The antibody covered a surface of the divalent-cation tolerance protein CutA made of three parts: a helix bearing lysine and arginine side chains, the end of a strand with an exposed tryptophan, and the last turn of a second helix with the loop that follows it.

The target sequence was: MAKKPIIIMVMCASRKEARRIADRLLIKRLVACANIVSGVESKFWWEGKIDSASETLLMMKTVKANFKKVEAAVLSLHSYEIPEIIAAPITAGSKSYFSWIEKSVRA

The starting antibody Fv was: VH: QITLKESGPTLVKPTQTLTLTCTVSGFSLSSYGINWIRQPPGKALEWLGVILYYDEKYYNAAFMSRLTITKDNSKNQVVLTMNNMDPVDTATYYCARPDKPHTIRYLGYWGQGTLVTVSS VL: DIQMTQSPSSLSASVGDRVTITCKASQDYDVPVAWYQQKPGKAPKLLIYDDDDRATGVPDRFSGSGYGTDFTFTISSLQPEDIATYFCQQLYNYRATFGQGTKLEIK

Here is the predicted structure of the unmutated complex.
């Protein structure tokens, strides 16, 4: 039975935070890879106003079975009270890439 | 102007319950968590607990059996209640807020502290 | 849970000296360290956050470094106004831990 691949997205306060979280999750084999995108302009509703922040996007590929472990680790490491930790299924990709994700992680 | 101020009794007898109020100004308790920290005279800082902006609470395990933190956003107040006080609980008590909204880690704003003495 | 051990517990130095304080975490959770200054009779003041970032208005002579379990706080050239007790701090899983403090005096 193939493990279902997912993307997990985490918004981080800084590139340093994103790196720290990514490195920990990679070392623990909870994610196969991580992409870190600095310079994200976030806009959101807060206390009846539109507010903004400069953030860093951490995007990771793993298998669905690892989501709860990734979530727990991120909650322990993150600087926000309620971090954005969301996942989406990867509905299509090359078989060799999906195989690589599965081999790179431990469920 | 951002301020936090601790208020309550300065003298408490052993076994009594301590109630301290942190009154805040210049920011909203719906955006920032409030931490309580104490410091016995001449000793280290000791983190007691936090109430987060979503009302979630976390406590130091050593105190969780006798410690309660509550808040009232409309009054700009956070209340620390500590039961069964003992002379070893004599300390300066501080409330503190993180540097940035929605964050938990770096305490950029502190009250002046209030000394609470526990003795017969 | 993390315990933070500072060295030395007290220290005397001359104006102009380079001062180094270390902080060791009992476990490696990959969380950043913060450093606070506390002058007698005053509340602590945040100096360094996220391992090595200076808080607003903090002079360049204060710096931080480290990774893993070993963290260092440095005053490059000690000034008379730097007499204080210094504390390191980490936060893991919503719970903060402070080091026991280092009392710094001037000879």
């Amino acid at each position: 039975m193939a493990k279902k691949p997912i993307i997990i997205m985490v918004m981080c306060a800084s590139r340093k935070e994103a790196r720290r979280i990514a490195d920990r999750l990679l070392i623990k084999r909870l994610v196969a890879c991580a992409n870190i995108v600095s310079g994200v302009e976030s806009k959101f509703w807060w206390e009846g106003k539109i507010d903004s922040a400069s953030e860093t996007l951490l995007m990771m590929k793993t298998v669905k079975a690892n989501f709860k472990k990734v979530e727990a680790a991120v909650l322990s490491l993150h600087s926000y009270e309620i971090p954005e930790i969301i996942a989406a299924p990867i509905t299509a990709g090359s078989k060799s890439y999906f195989s690589w994700i599965e081999k790179s992680v431990r469920a | 102007q951002i301020t936090l101020k601790e208020s309550g009794p300065t003298l408490v007898k052993p076994t009594q319950t301590l109630t301290l109020t942190c009154t805040v100004s210049g920011f909203s308790l719906s955006s920032y968590g409030i931490n309580w920290i104490r410091q016995p005279p001449g000793k280290a800082l000791e983190w007691l607990g936090v109430i987060l902006y979503y009302d979630e609470k976390y406590y130091n395990a050593a105190f969780m059996s006798r410690l309660t933190i509550t808040k009232d956003n409309s009054k700009n107040q956070v209340v620390l209640t500590m039961n069964n006080m003992d002379p070893v609980d004599t300390a300066t008590y501080y409330c503190a807020r993180p540097d940035k909204p929605h964050t938990i880690r770096y305490l950029g704003y502190w009250g002046q502290g209030t000394l609470v003495t526990v003795s017969s | 849970d993390i315990q933070m051990t500072q060295s030395p517990s007290s220290l005397s130095a001359s104006v102009g000296d380079r001062v180094t304080i270390t902080c060791k975490a009992s476990q490696d959770y990959d969380v950043p360290v913060a450093w606070y200054q506390q002058k007698p009779g005053k509340a602590p003041k945040l100096l360094i956050y996220d391992d090595d970032d200076r808080a607003t208005g903090v002079p360049d002579r204060f710096s931080g470094s480290g990774y893993g379990t070993d963290f260092t706080f440095t005053i490059s050239s000690l000034q008379p106004e730097d007499i204080a007790t210094y504390f390191c701090q980490q936060l893991y899983n919503y719970r903060a831990t402070f080091g026991q403090g280092t009392k710094l005096e001037i000879k």

Every structure and outcome here came from computation, and no affinity was measured. Numbering runs sequentially along each chain rather than by an antibody scheme. Antibody residues are marked heavy or light, and all others belong to CutA.

In the starting model, the heavy-chain loops surrounded target Glu81, light CDR3 lay against the end of the second helix, and aspartates in light CDR1 and CDR2 faced Lys16, Arg20 and Arg24. A script made each variant from the running best, which at first was the starting design.

The first variant combined heavy I104D with light Y29V. Heavy Ile104, in CDR3, rested against Ser79 and Glu81 and shared a main-chain hydrogen bond with Ser79, while light Tyr29, in CDR1, only grazed Arg24 and Leu77. The variant was predicted to bind much more weakly. No reliable pose emerged, but a carboxylate so close to Glu81 was a plausible cause.

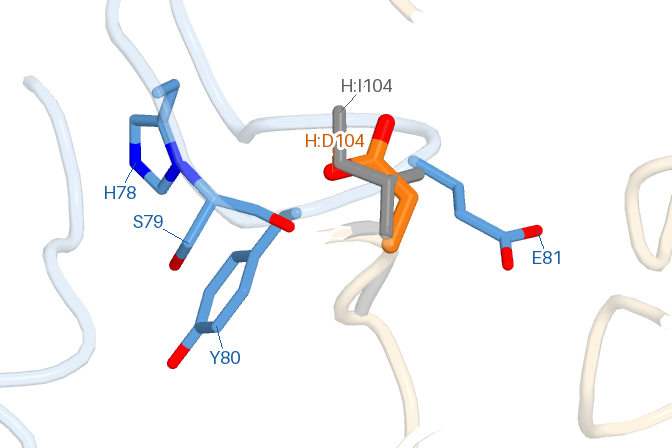
Heavy I104D is shown with the old side chain in gray, the new one in orange, and target His78, Ser79, Tyr80 and Glu81 in blue. Dashes in these pictures mark polar contacts in a single prediction; the text goes by what most predictions agree on, which may be fewer bonds.

Next came light D28Q and light D50Y. Light Asp28 used its backbone to hydrogen-bond to Arg24, and light Asp50, in CDR2, formed salt bridges with Lys16 and Arg20. This was a poorer predicted binder, and it could not be placed with confidence. Removing acids opposite a basic helix probably cost electrostatic attraction, though neither change was tested alone.

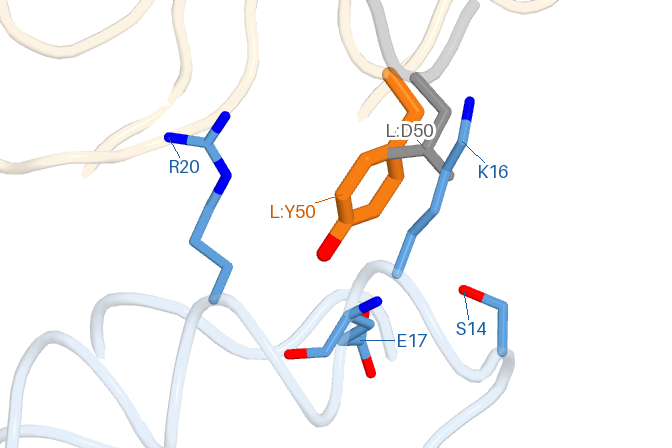
Light D50Y is shown with target Ser14, Lys16, Glu17 and Arg20.

Heavy T103H was then paired with light Y29L. Heavy Thr103 lay against Tyr80, and light Tyr29 sat at the fringe of the interface. The pair was predicted to bind more tightly and became the running best. Heavy His103 still met Tyr80, and light Leu29 remained peripheral. Heavy Arg105 gained contact with Ser79 but lost a hydrogen bond to His78, light Tyr94 reached Leu75, and light Asp30 lost its salt bridge to Arg24. A ring may suit Tyr80 better than threonine does, but the credit could not be divided.

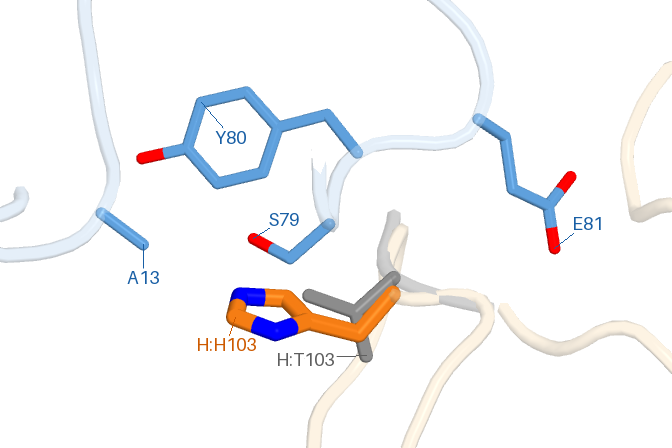
Heavy T103H is shown with target Ala13, Ser79, Tyr80 and Glu81.

Heavy G33L and heavy L52V altered two neighbors of Glu81. Heavy Gly33, in CDR1, hydrogen-bonded to it through the backbone, and heavy Leu52, in CDR2, leaned against it. Together the changes were predicted to destabilize the complex. Heavy Leu33 made no lasting contact, heavy Val52 hardly reached the glutamate, and heavy Tyr54 lost its hold on it too, although the light Asp30 salt bridge returned. Adding bulk at one position and removing it at the other probably distorted the pocket.

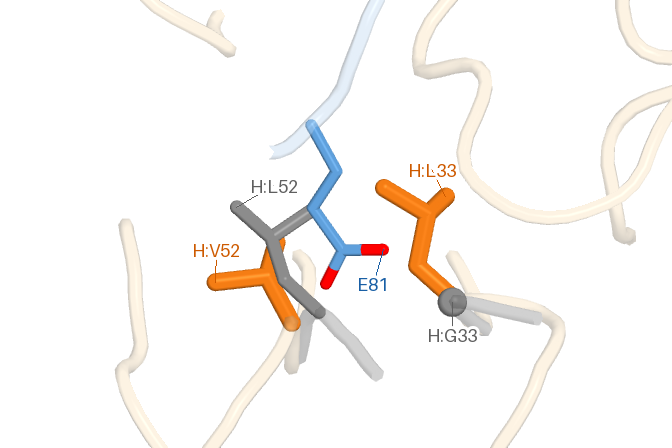
Heavy G33L and heavy L52V are shown with target Glu81.

Heavy H103N, on its own, replaced the ring that lay against Tyr80. Predicted binding was weaker. The asparagine touched Ser79 instead, which suggested that a small polar group could not stand in for the ring's contact with the tyrosine.

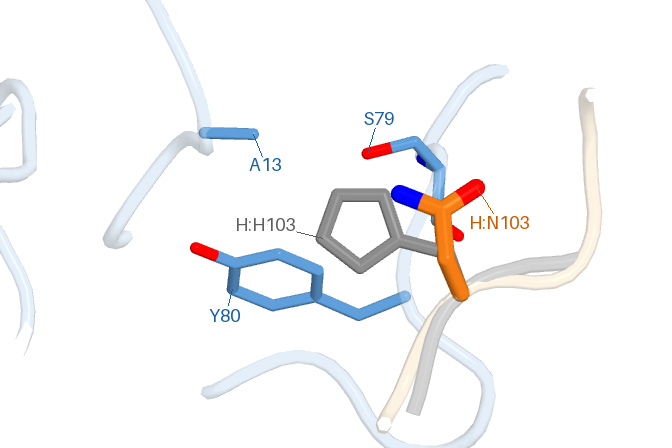
Heavy H103N is shown with target Ala13, Ser79 and Tyr80.

Heavy Y54F removed the hydroxyl from a CDR2 tyrosine that contacted Glu81 and Ile82 and hydrogen-bonded to the Glu81 backbone. Predicted binding was essentially unchanged, so the tyrosine stayed. The phenylalanine kept only the Ile82 contact, implying that the hydrogen bond added little on balance.

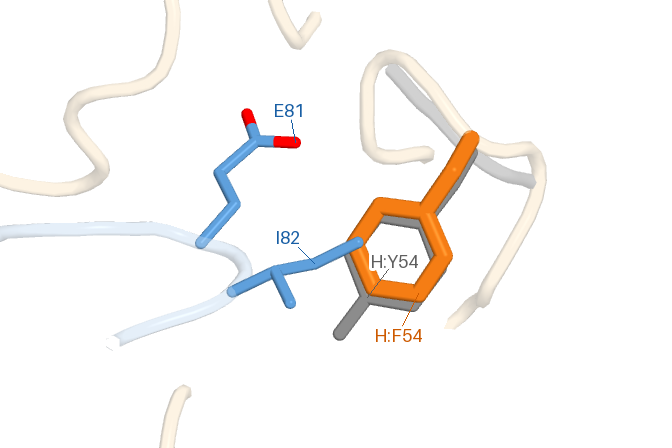
Heavy Y54F is shown with target Glu81 and Ile82.

The following variant carried heavy I104F and light Y94F. Heavy Ile104 sat on Ser79 and Glu81, while light Tyr94, in CDR3, touched Leu75 and hydrogen-bonded to the Glu81 backbone. The result was a poorer predicted binder. Heavy Phe104 spread along His78 to Glu81, but light Phe94 could not make the hydroxyl's bond, and heavy Gly33 lost its own bond to Glu81. Broader packing apparently did not repay the disturbance around the glutamate.

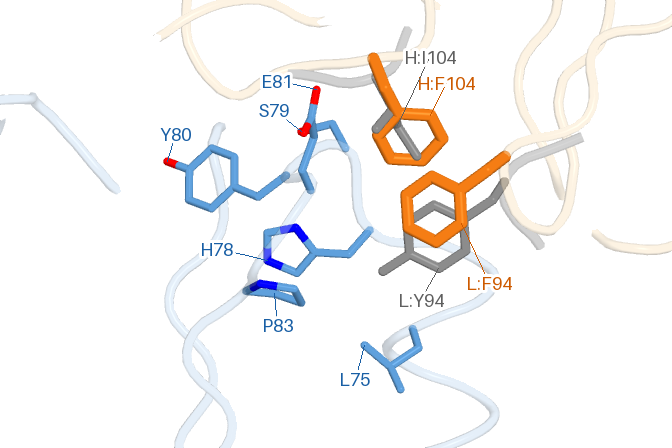
Heavy I104F and light Y94F are shown with target Leu75, His78 to Glu81, and Pro83.

Heavy L52K and heavy Y53W changed adjacent CDR2 residues. Heavy Leu52 flanked Glu81, and heavy Tyr53 contacted Trp46, Glu81 and Ile82, with a backbone hydrogen bond to Glu81. The variant was predicted to bind far more weakly and gave no trustworthy pose. A lysine near a glutamate might look attractive, but the two longer side chains may have overcrowded the site.

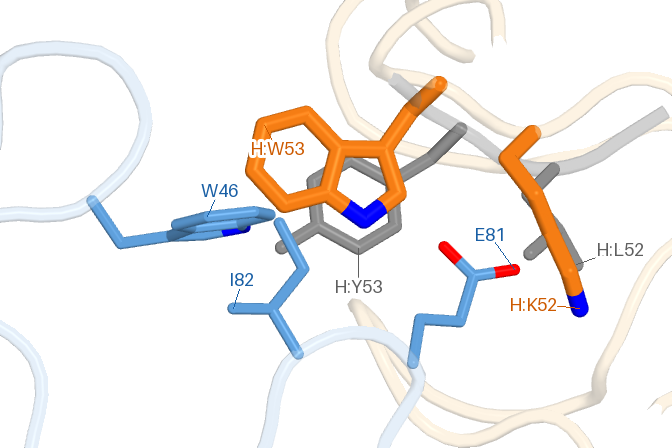
Heavy L52K and heavy Y53W are shown with target Trp46, Glu81 and Ile82.

Heavy H103L came with light D51E, replacing the histidine beside Tyr80 and an aspartate that formed a salt bridge with Arg20. These changes were predicted to destabilize the complex. The leucine reached Ser79 and Tyr80, but light Glu51 held no steady contact despite keeping the charge. Either the lost salt bridge or the lost ring could have been responsible.

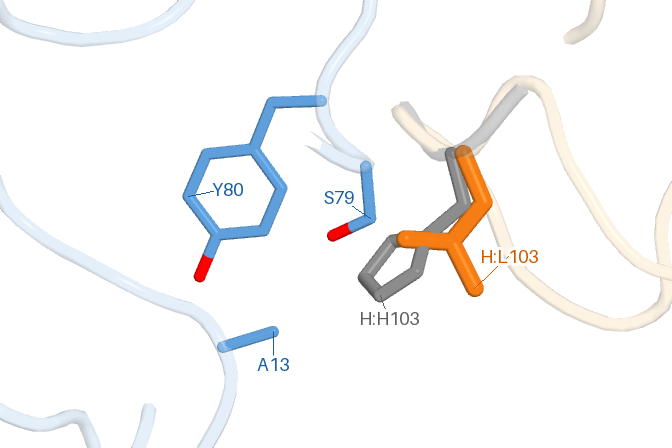
Heavy H103L is shown with target Ala13, Ser79 and Tyr80.

Heavy H103F exchanged the same histidine, against Tyr80, for a nonpolar ring. It was neither a better nor a poorer predicted binder, and histidine was retained. The phenylalanine touched Ala13 and Ser79 as well as Tyr80. Taken with the asparagine result, this suggested that a flat ring mattered more here than hydrogen-bonding ability.

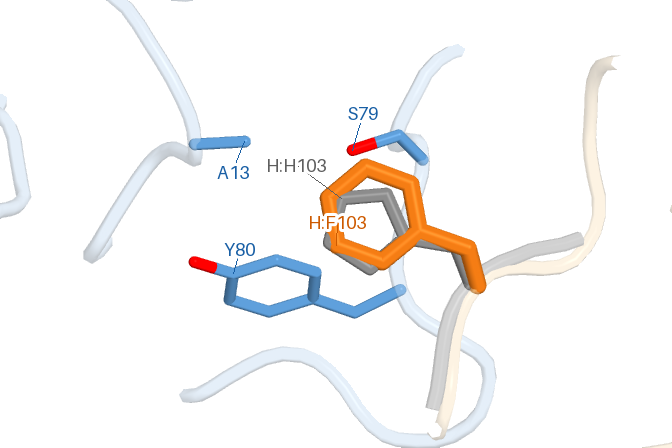
Heavy H103F is shown with target Ala13, Ser79 and Tyr80.

Heavy Y53W was then tried alone, at the tyrosine that met Trp46, Glu81 and Ile82. The antibody was predicted to bind more weakly. The tryptophan kept those contacts and added a hydrogen bond to Glu81, but heavy Ser31 lost its bond to Trp46 and light Tyr94 slipped off Leu75. The larger ring seemed to fit at the expense of other residues.

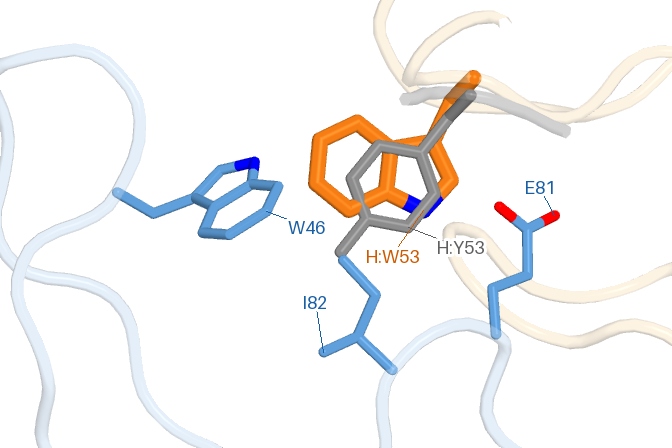
Heavy Y53W is shown with target Trp46, Glu81 and Ile82.

Heavy H102R changed a CDR3 histidine that lay on Trp46 and shared a main-chain hydrogen bond with Glu81. It was predicted to stabilize the complex and was carried into the running best. The arginine preserved both interactions, added contact with Phe44, and formed a salt bridge with target Asp51. Its length probably let it lie across the aromatic residues and still deliver a charge to the acid.

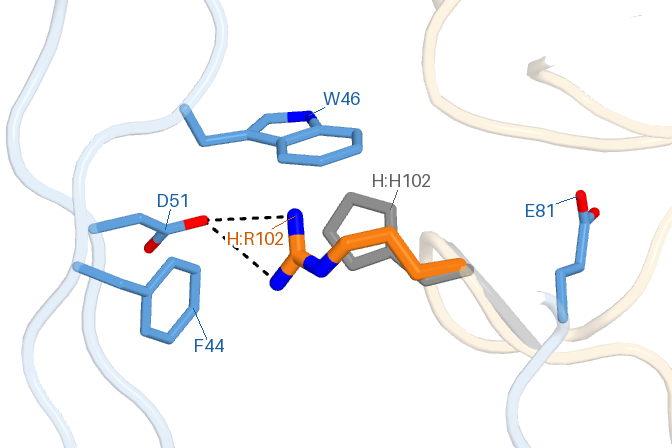
Heavy H102R is shown with target Phe44, Trp46, Asp51 and Glu81.

Heavy H103T and heavy I104N followed, restoring threonine in place of the histidine on Tyr80 and replacing the isoleucine on Ser79 and Glu81. This was a much poorer predicted binder. The threonine touched Ser79 and Tyr80, whereas the asparagine kept only the main-chain bond to Ser79. Giving up the ring and the isoleucine's packing together likely left the target loop poorly supported.

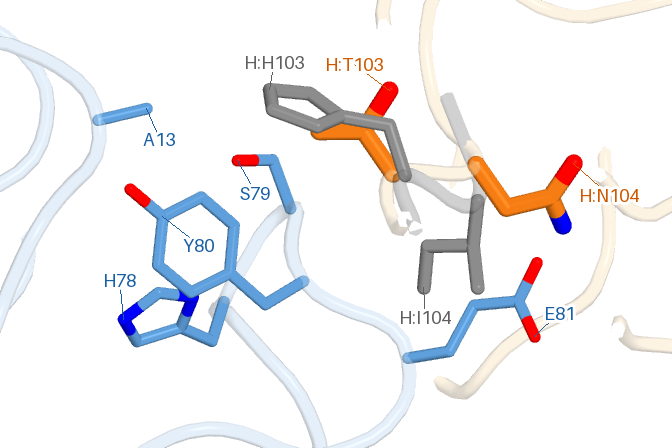
Heavy H103T and heavy I104N are shown with target Ala13 and His78 to Glu81.

Heavy I104R was combined with light D30N. Heavy Ile104 still covered Ser79 and Glu81, and light Asp30 was by now back in its salt bridge with Arg24. The variant was predicted to bind more tightly, and both changes entered the running best. Heavy Arg104 kept the Ser79 main-chain bond, lay along His78 to Tyr80, and hydrogen-bonded to the backbones of Leu75, His78 and Tyr80. Light Asn30 moved to Arg20 and bonded to its backbone. Arginine suits the free carbonyls at the end of a helix, which offered a likely explanation, although its contribution was not isolated.

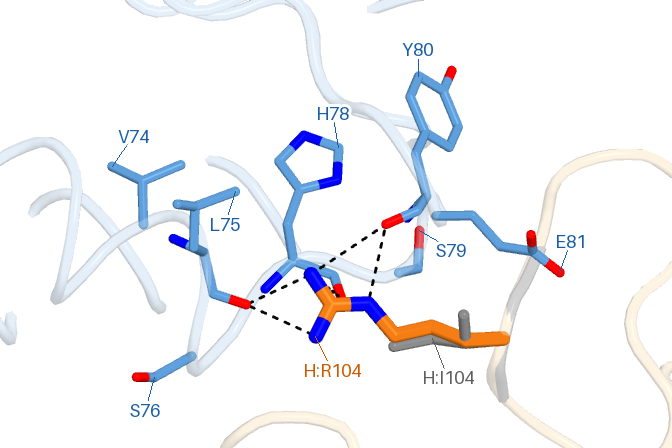
Heavy I104R is shown with target Val74 to Ser76 and His78 to Glu81.

Heavy Y53H and heavy R102K changed two residues that contacted Trp46 and Glu81. The tyrosine also met Ile82, and the arginine reached target Phe44 and Asp51. Predicted binding weakened. Heavy His53 added a hydrogen bond to Glu81 but left Trp46, as did heavy Ser31, and heavy Lys102 reached neither Phe44 nor target Asp51. Positive charge alone did not seem to reproduce the arginine's contacts, though the smaller ring may have shared the blame.

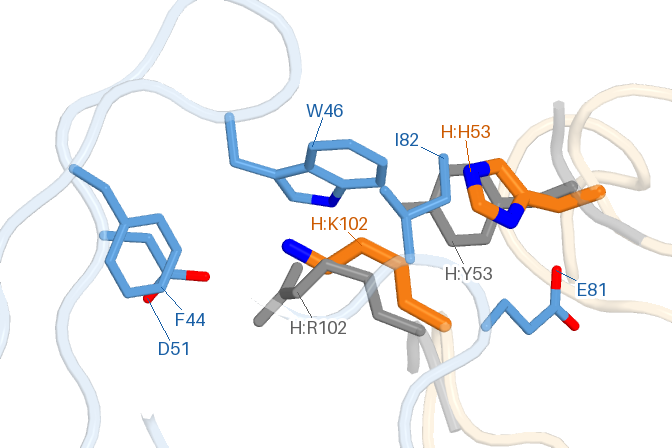
Heavy Y53H and heavy R102K are shown with target Phe44, Trp46, Asp51, Glu81 and Ile82.

Heavy S28N and light V31N placed an asparagine in each CDR1. Heavy Ser28 had only brushed Glu47, and light Val31 had scarcely reached Leu77. The pair was predicted to destabilize the complex greatly. Heavy Asn28 gained a hydrogen bond to Glu47, light Asn31 stayed marginal, and heavy Arg104 shifted from His78 toward Glu81. These contacts did not explain so large a loss.

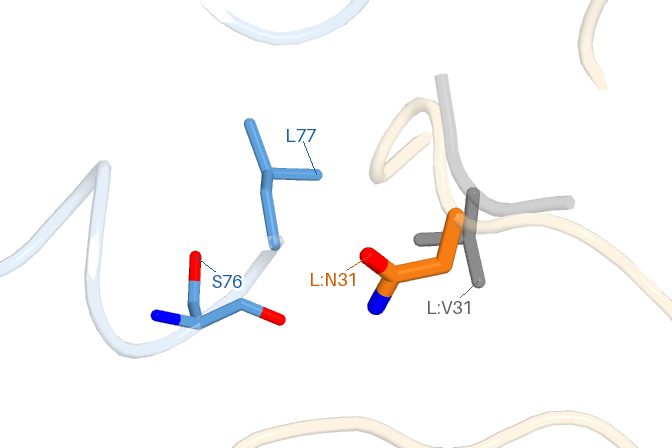
Light V31N is shown with target Ser76 and Leu77.

Another variant joined heavy L52H to light N93I. Heavy Leu52 bordered Glu81, and light Asn93, in CDR3, lay against Ser76 with a hydrogen bond between their main chains. It was a far poorer predicted binder. Heavy His52 hydrogen-bonded to Glu81, but heavy Gly33 no longer did. Light Ile93 touched Ser76 without the main-chain bond, and heavy Arg104 lost its packing against His78 and Ser79. The broken backbone bonds probably outweighed the new contacts.

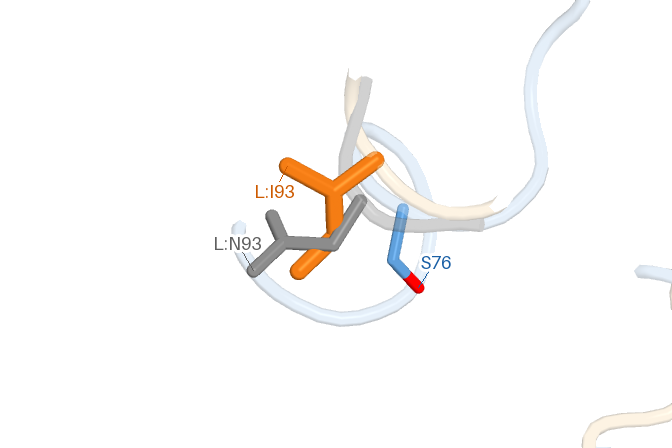
Light N93I is shown with target Ser76.

Light Y92M replaced a CDR3 tyrosine that covered Ser76 and Leu77. The variant was predicted to bind more weakly. Methionine held Ser76 but not Leu77, and heavy Arg104 again shifted toward Glu81, while light Leu29 gained a backbone bond to Arg24. A broad, rigid ring presumably covered the helix end better than a flexible chain.

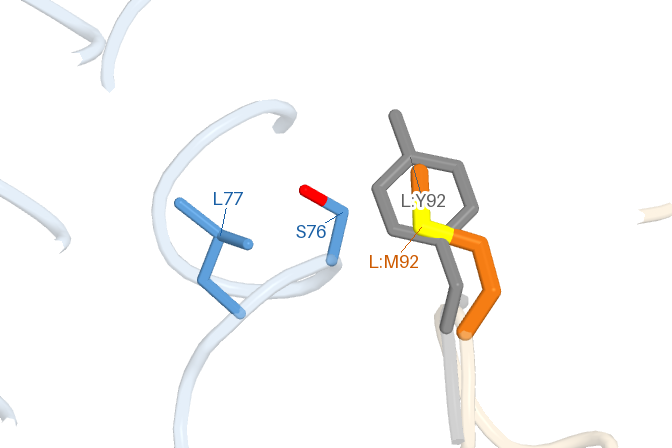
Light Y92M is shown with target Ser76 and Leu77.

The best design overall carried heavy H102R, T103H and I104R with light Y29L and D30N. It was predicted to bind much more tightly than the starting design, and its interface was modelled with confidence.

Its sequence was: VH: QITLKESGPTLVKPTQTLTLTCTVSGFSLSSYGINWIRQPPGKALEWLGVILYYDEKYYNAAFMSRLTITKDNSKNQVVLTMNNMDPVDTATYYCARPDKPRHRRYLGYWGQGTLVTVSS VL: DIQMTQSPSSLSASVGDRVTITCKASQDLNVPVAWYQQKPGKAPKLLIYDDDDRATGVPDRFSGSGYGTDFTFTISSLQPEDIATYFCQQLYNYRATFGQGTKLEIK

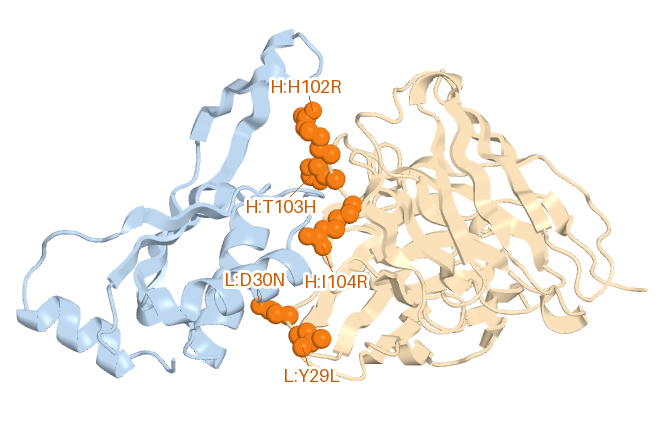
The whole final complex is shown with CutA in pale blue, the antibody in pale orange, and the side chains that differ from the start as orange spheres.

The predictions favored a binder that gripped the target from Leu75 to Ile82, largely through backbone hydrogen bonds, with heavy CDR3 at the center. Heavy position 102 did best with arginine, spanning Phe44 and Trp46 to reach target Asp51. Heavy 103 favored a ring, histidine or phenylalanine, against Tyr80. Heavy 104 did best with an arginine bonded to the helix end, while variants with aspartate, asparagine or phenylalanine fared worse, though every change there had a partner.

Around Glu81, the predictions favored keeping heavy Gly33, Leu52 and Tyr53 and light Tyr94, whereas heavy 54 accepted either tyrosine or phenylalanine. They also favored light Tyr92 and Asn93 at the helix end, and light Asp50 and Asp51 opposite the basic pair Lys16 and Arg20. They argued against crowding the Glu81 pocket, altering those light CDR2 acids, trading a backbone hydrogen bond for a new side-chain contact, or assuming that a residue with little target contact was free to change.